Fitting a helical minibinder to an anti-sigma factor antagonist

The site on this anti-sigma factor antagonist from Chloroflexota poses a problem of mixed chemistry. Leucine, methionine and alanine lie among serines, threonines and charged side chains, so a binder has to cover nonpolar surface without stranding polar groups away from water. Every structure and binding outcome here is computed, not measured.

Target sequence: MALTTRTVGNVTVLELTGRFDAHMAPALLEWYGKLRTAQVVVNLAGVNFIDSSALAALTGGMKRCRQQKGDLKLCALQQPVQVIFELTRMNRAFEIFPSETEAIASFTH

Starting binder, 74 residues: MKEEMKKILSESIKEFRKMKKKTKNEDVKKRISGVIGLLKLVRDNGDLLSKFTLDDIREMTENMKRIVKLLMKQ

Folding the sequences together gives this model.
Amino acid sequence: MALTTRTVGNVTVLELTGRFDAHMAPALLEWYGKLRTAQVVVNLAGVNFIDSSALAALTGGMKRCRQQKGDLKLCALQQPVQVIFELTRMNRAFEIFPSETEAIASFTH
Amino acid sequence: MKEEMKKILSESIKEFRKMKKKTKNEDVKKRISGVIGLLKLVRDNGDLLSKFTLDDIREMTENMKRIVKLLMKQ
């Protein structure tokens, strides 16, 4: 499981790869603590598994960003991950985009 | 409608706590803890809860119960 951080303008992009479960959640929470921006895109293109602990960690980050007048948006969900969002109805809670480019563009009008 | 959604979430959390106590598998316990944590986040954040319908909450809790029950049979 790997985390990669990039910046595109005022948007921070977090790339995750591998299995996103409870083992990853502490690392993600630490990553949130180092954030200096409130506009975040989490790129899930490399993620093949997600569980409820991971969803909770993403939700916590979203809440943090929204409290700072930003948002945490998701992109590039693989089908097994998309199914989990649909089953848990967490697709209601997040803005989800097919690509990173579209997710980044959503922060500008 | 928010009060009914919170009631369903609270009742489900109690049920998952009972399931957590019944299993001796530490990996399953951690997975149930993740479910409880997610349900609490949804219940306790009004802005987040507003994104769900009552039917969404019922389906979410039912689907999660099915998954946990399958995990406990292993």

The binder meets the target mainly through its second and fourth helices, with the third helix and flanking loops also making contact. Each variant is built on the reference, meaning the best design so far, and compared with it. All swaps are in the binder.

The first variant swaps G to V at position 34, in helix 2. Its predicted binding outlook is strongly negative. G34 only grazes target S52 and S53, and with valine the model finds no convincing way to dock the binder. A side chain that branches right next to the backbone may be hard to accommodate here.

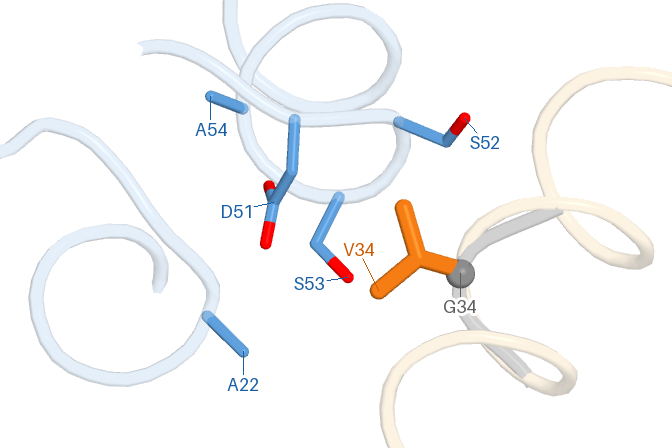
G to V at position 34, overlaid on the earlier design's pose near target D51, S52 and S53, with the old side chain gray, the new one orange and target residues blue. Here and below, any dashes link polar atoms that lie close in one sampled model; some don't hold up in repeat predictions, and the text doesn't count them.

From what the model says, L to I at position 48, in helix 3, likely enhances binding. Leucine rests against target A93, whereas isoleucine rests against target M62. The two are equal in size, so the gain probably comes from a shape better suited to the methionine. This variant becomes the reference.

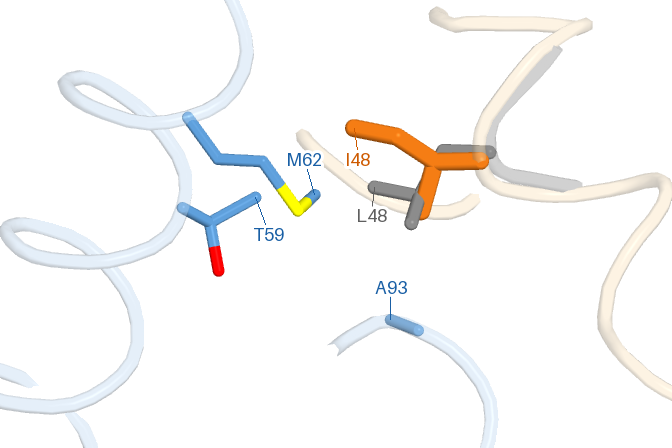
L to I at position 48, with target T59, M62 and A93.

The binder with M to F at position 60, in helix 4, is expected to bind far less avidly than the reference. M60 lies against target T88 and R89, while the phenylalanine variant has no reliable docked structure. A rigid ring may fail to fit where a flexible chain can bend. M60 stays.

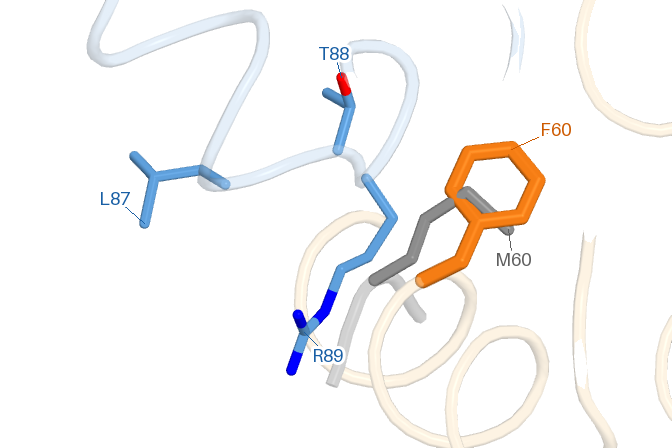
M to F at position 60, with target L87, T88 and R89.

Following L to E at position 38, in helix 2, the binder is predicted to bind much more weakly. L38 nestles among target L55, A56 and M90, and glutamate leaves the model unsure of the complex. The likely cost is burying a charge among side chains that cannot compensate for lost water.

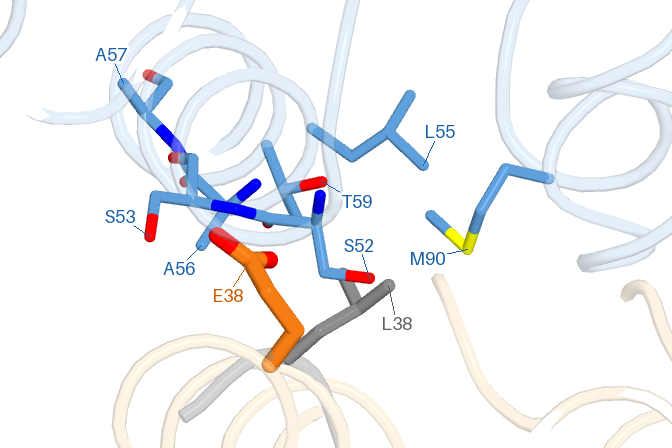
L to E at position 38, overlaid on the earlier design's pose near target L55, A56 and M90.

The next variant combines G to A at position 34, L to Q at position 41 and E to D at position 59. Relative to the reference, it is predicted to bind far worse. In the reference, G34 skims target S52 and S53, L41 covers target A56 and T59, and E59 leans on target R89. The variant yields no trustworthy binding arrangement. Crowding at 34, polarity at 41 or shorter reach at 59 could each contribute, and none is adopted.

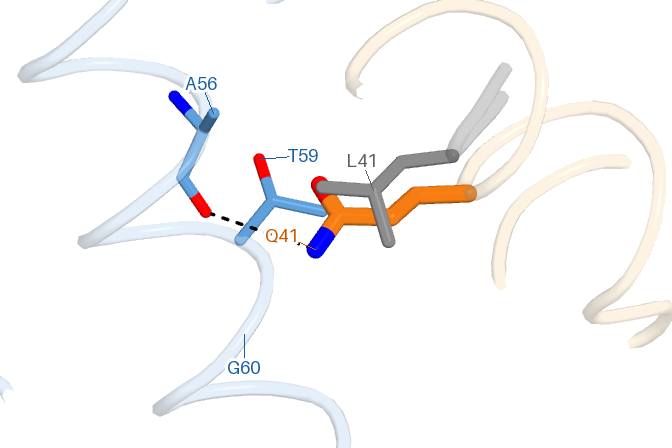
L to Q at position 41, with target A56, T59 and G60.

Together, K to I at position 29, V to I at position 42 and E to A at position 59 produce roughly equivalent predicted binding. Position 29 has no persistent target contact either way. The contact of V42 with target M90 becomes marginal with isoleucine, and A59 only brushes target L87 and R89. Glutamate thus seems dispensable at 59, although the swaps could offset one another. The reference is unchanged.

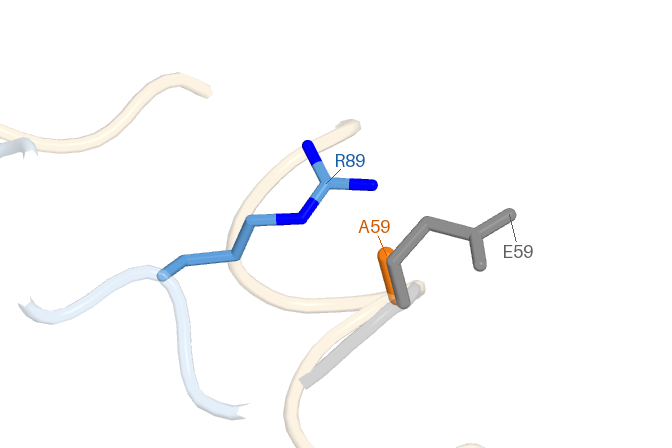
E to A at position 59, with target R89.

For R to E at position 31, in helix 2, the predicted binding outlook is positive. R31 scarcely reaches target D51. E31 hydrogen bonds to target S52 through both side chain and backbone, and the backbone of binder V35 gains a bond to S52 too. Charge alone would argue against this swap, since it puts an acid near D51. Better seating against the serine, or simply removing the long arginine, may outweigh that repulsion. The swap joins the reference.

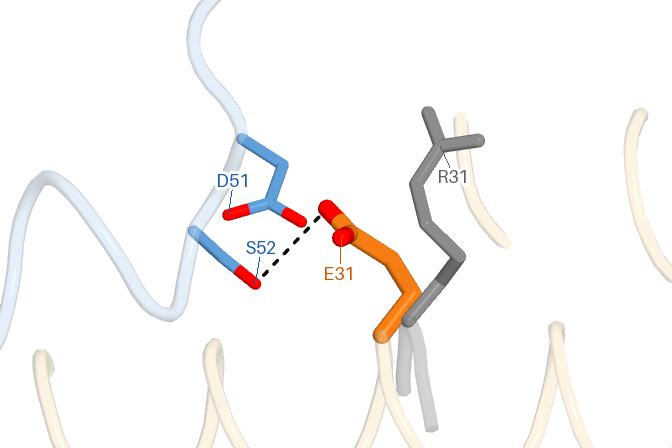
R to E at position 31, with target D51 and S52.

According to the model, N to S at position 25 likely has little effect on binding. This loop position makes no lasting contact with the target as either residue, so the reference keeps N25.

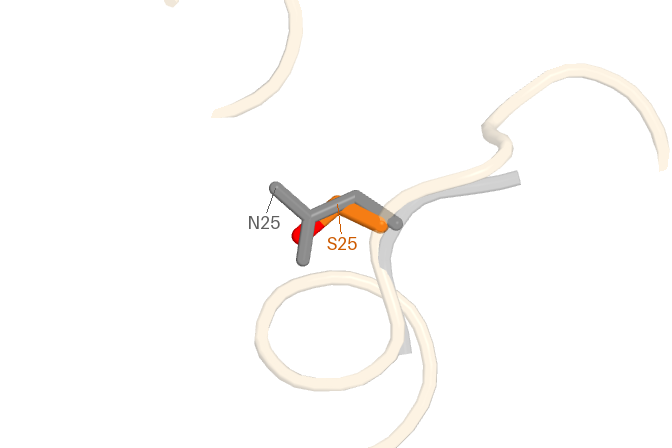
N to S at position 25, with no target residue close enough to draw.

The binder with V to T at position 35, G to K at position 37 and K to R at position 69 is expected to bind more avidly than the reference. Threonine resembles valine in shape but carries a hydroxyl, and T35 adds a side-chain hydrogen bond to target S52 while keeping the backbone one. K37 lies against target A56, presumably through its hydrocarbon stem, where glycine hardly made contact. Position 69 remains off the interface. The credit cannot be divided among the swaps, and all three are carried forward.

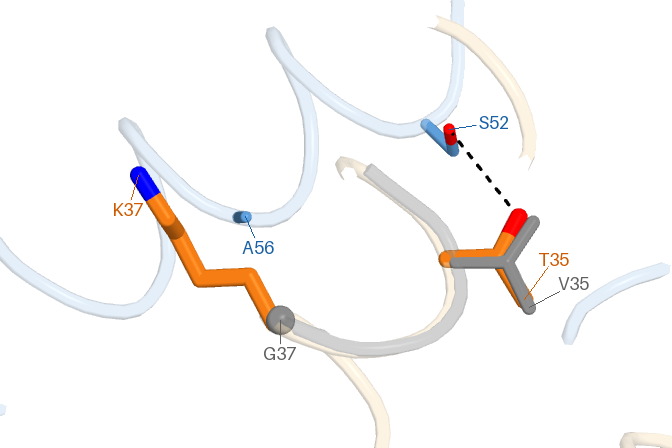
V to T at position 35 and G to K at position 37, with target S52 and A56.

Following M to Q at position 60, predicted binding is about as strong as before. Glutamine keeps the contacts with target T88 and R89 and adds a hydrogen bond to the T88 backbone. Set beside the phenylalanine result, this suggests that a slim, flexible shape matters more here than polarity. M60 is retained.

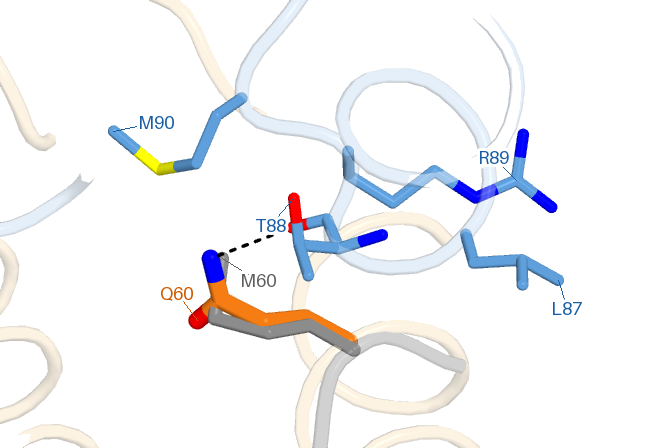
M to Q at position 60, with target L87, T88, R89 and M90.

Relative to the reference, N to D at loop position 45 probably binds about the same in the model. N45 already sits against target K63, and aspartate adds a salt bridge to it. Such a pair may gain little because both charges are also well satisfied by water. N45 stays.

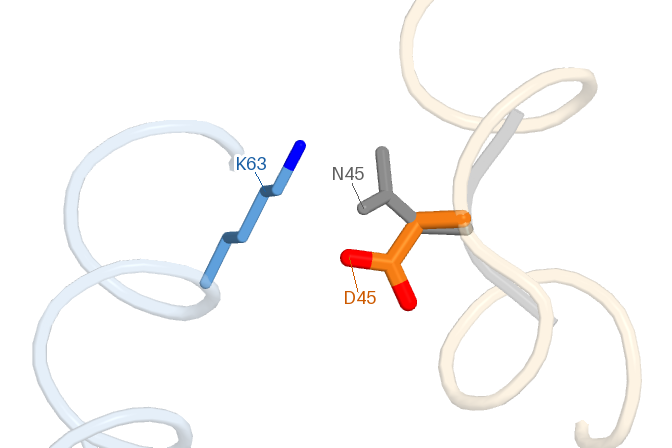
N to D at position 45, with target K63.

Swapping E to N at position 31 produces about equivalent predicted binding. Asparagine is only loosely in touch with target D51 and S52. The hydrogen bonds from position 31 to S52 disappear, as does the one from the binder's T35 backbone, but so does the repulsion from D51. These effects may cancel, or the earlier gain may owe more to losing arginine than to gaining glutamate. E31 is kept.

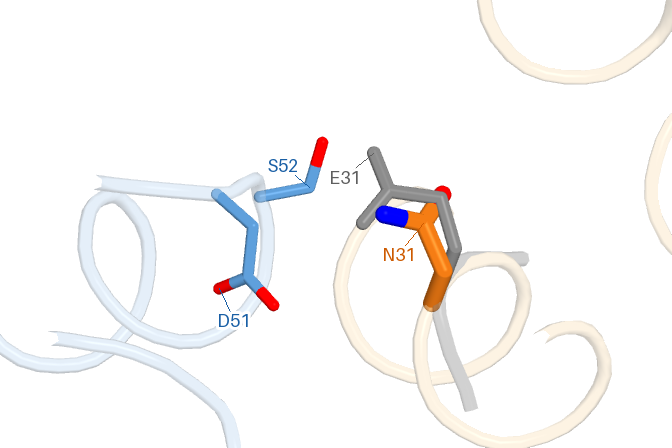
E to N at position 31, with target D51 and S52.

For M to Y at position 64, in helix 4, the predicted binding outlook is negative. M64 touches target T88. Tyrosine keeps that contact and reaches target S52, but binder N63 no longer nestles against target L87. The bulky ring may nudge the helix out of place, and the swap is dropped.

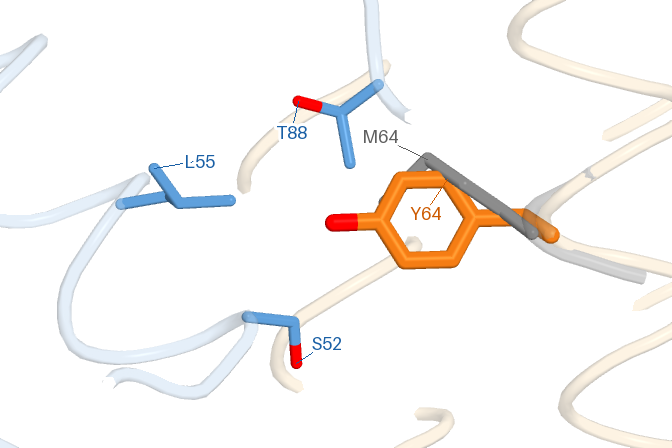
M to Y at position 64, with target S52, L55 and T88.

From what the model says, L to K at position 38 likely diminishes binding greatly. Without the leucine against target L55, A56 and M90, no dependable complex emerges. Both charges have now fared badly here, which points to a need for nonpolar contact. L38 remains.

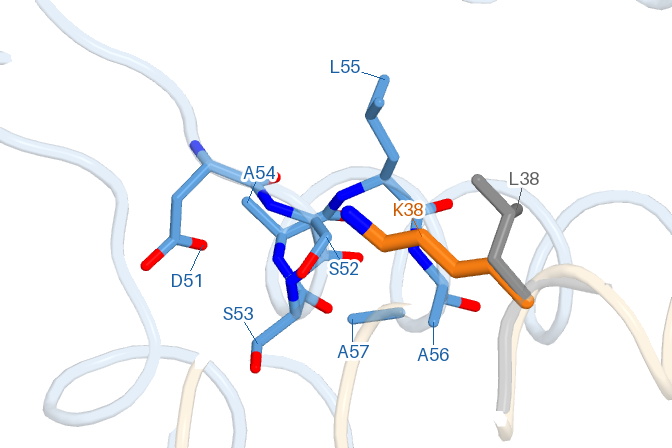
L to K at position 38, overlaid on the earlier design's pose near target S52, L55 and A56.

The binder with G to W at position 34 is expected to bind less avidly than the reference. Glycine lightly touches target S52, S53 and A56, whereas tryptophan presses on these and on target A25. Meanwhile, the binder's T35 backbone loses its bond to S52, and its N63 loses packing against target L87. Added bulk seems to disturb the close approach, though size alone cannot explain why valine fared worse against an earlier reference. G34 stays.

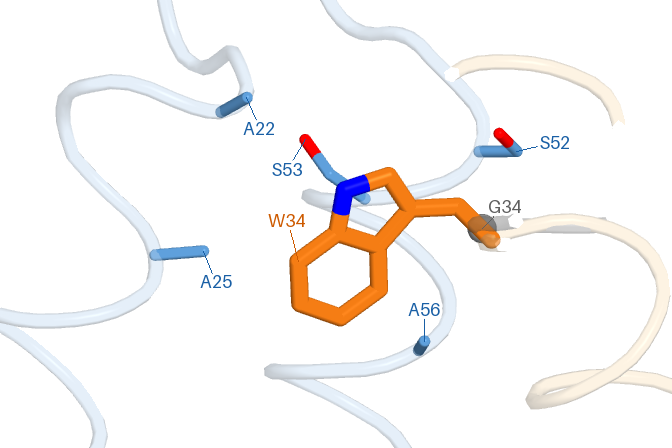
G to W at position 34, with target A25, S52, S53 and A56.

Following E to K at position 31, T to V at position 35 and R to E at position 66, the binder is predicted to bind much more weakly. K31 and V35 keep backbone hydrogen bonds to target S52, but the side-chain bonds are gone, with valine merely resting against it. Binder position 66 has no stable target contact before or after. Losing polar partners for S52 or restoring a long basic residue at 31 may contribute, but no single swap can be blamed. The reference stands.

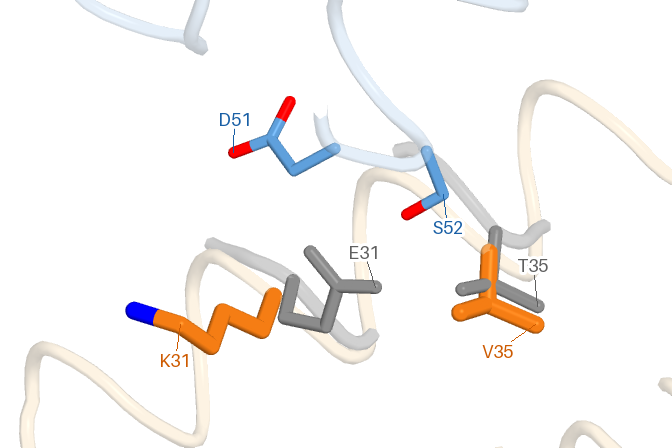
E to K at position 31 and T to V at position 35, with target D51 and S52.

The best design overall carries R to E at position 31, V to T at position 35, G to K at position 37, L to I at position 48 and K to R at position 69. It is predicted to bind far better than the start, with a confidently modelled interface.

Final binder: MKEEMKKILSESIKEFRKMKKKTKNEDVKKEISGTIKLLKLVRDNGDILSKFTLDDIREMTENMKRIVRLLMKQ

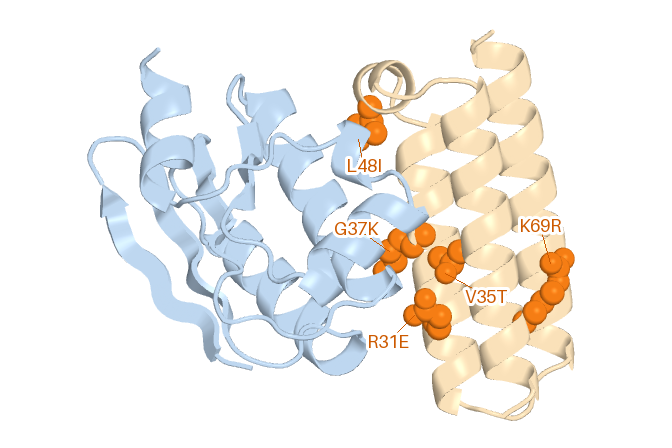
The whole final complex, with the target pale blue, the binder pale orange and side chains that differ from the start as orange spheres.

For this target, the predictions favor a nonpolar center, with binder L38 against target L55, A56 and M90, flanked by L41 and V42, and with I48 against target M62. Near target S52, they favor glycine at 34 and glutamate or asparagine at 31. T35 and K37 also suit this region, though their benefit appears only in combination. Along target T88 and R89, they favor flexible chains: methionine or glutamine at 60 and methionine at 64. Binder F52 and D56 contact target R89 and R92, and binder N63 bonds to the backbone of target L87, but none of these is tested by a swap.

The predictions argue against charge at 38, valine or tryptophan at 34, phenylalanine at 60, tyrosine at 64 and probably long basic residues at 31. An extra hydrogen bond at 60 or salt bridge at 45 brings no clear predicted gain, so a new contact is best judged by what it does to the fit of the whole interface.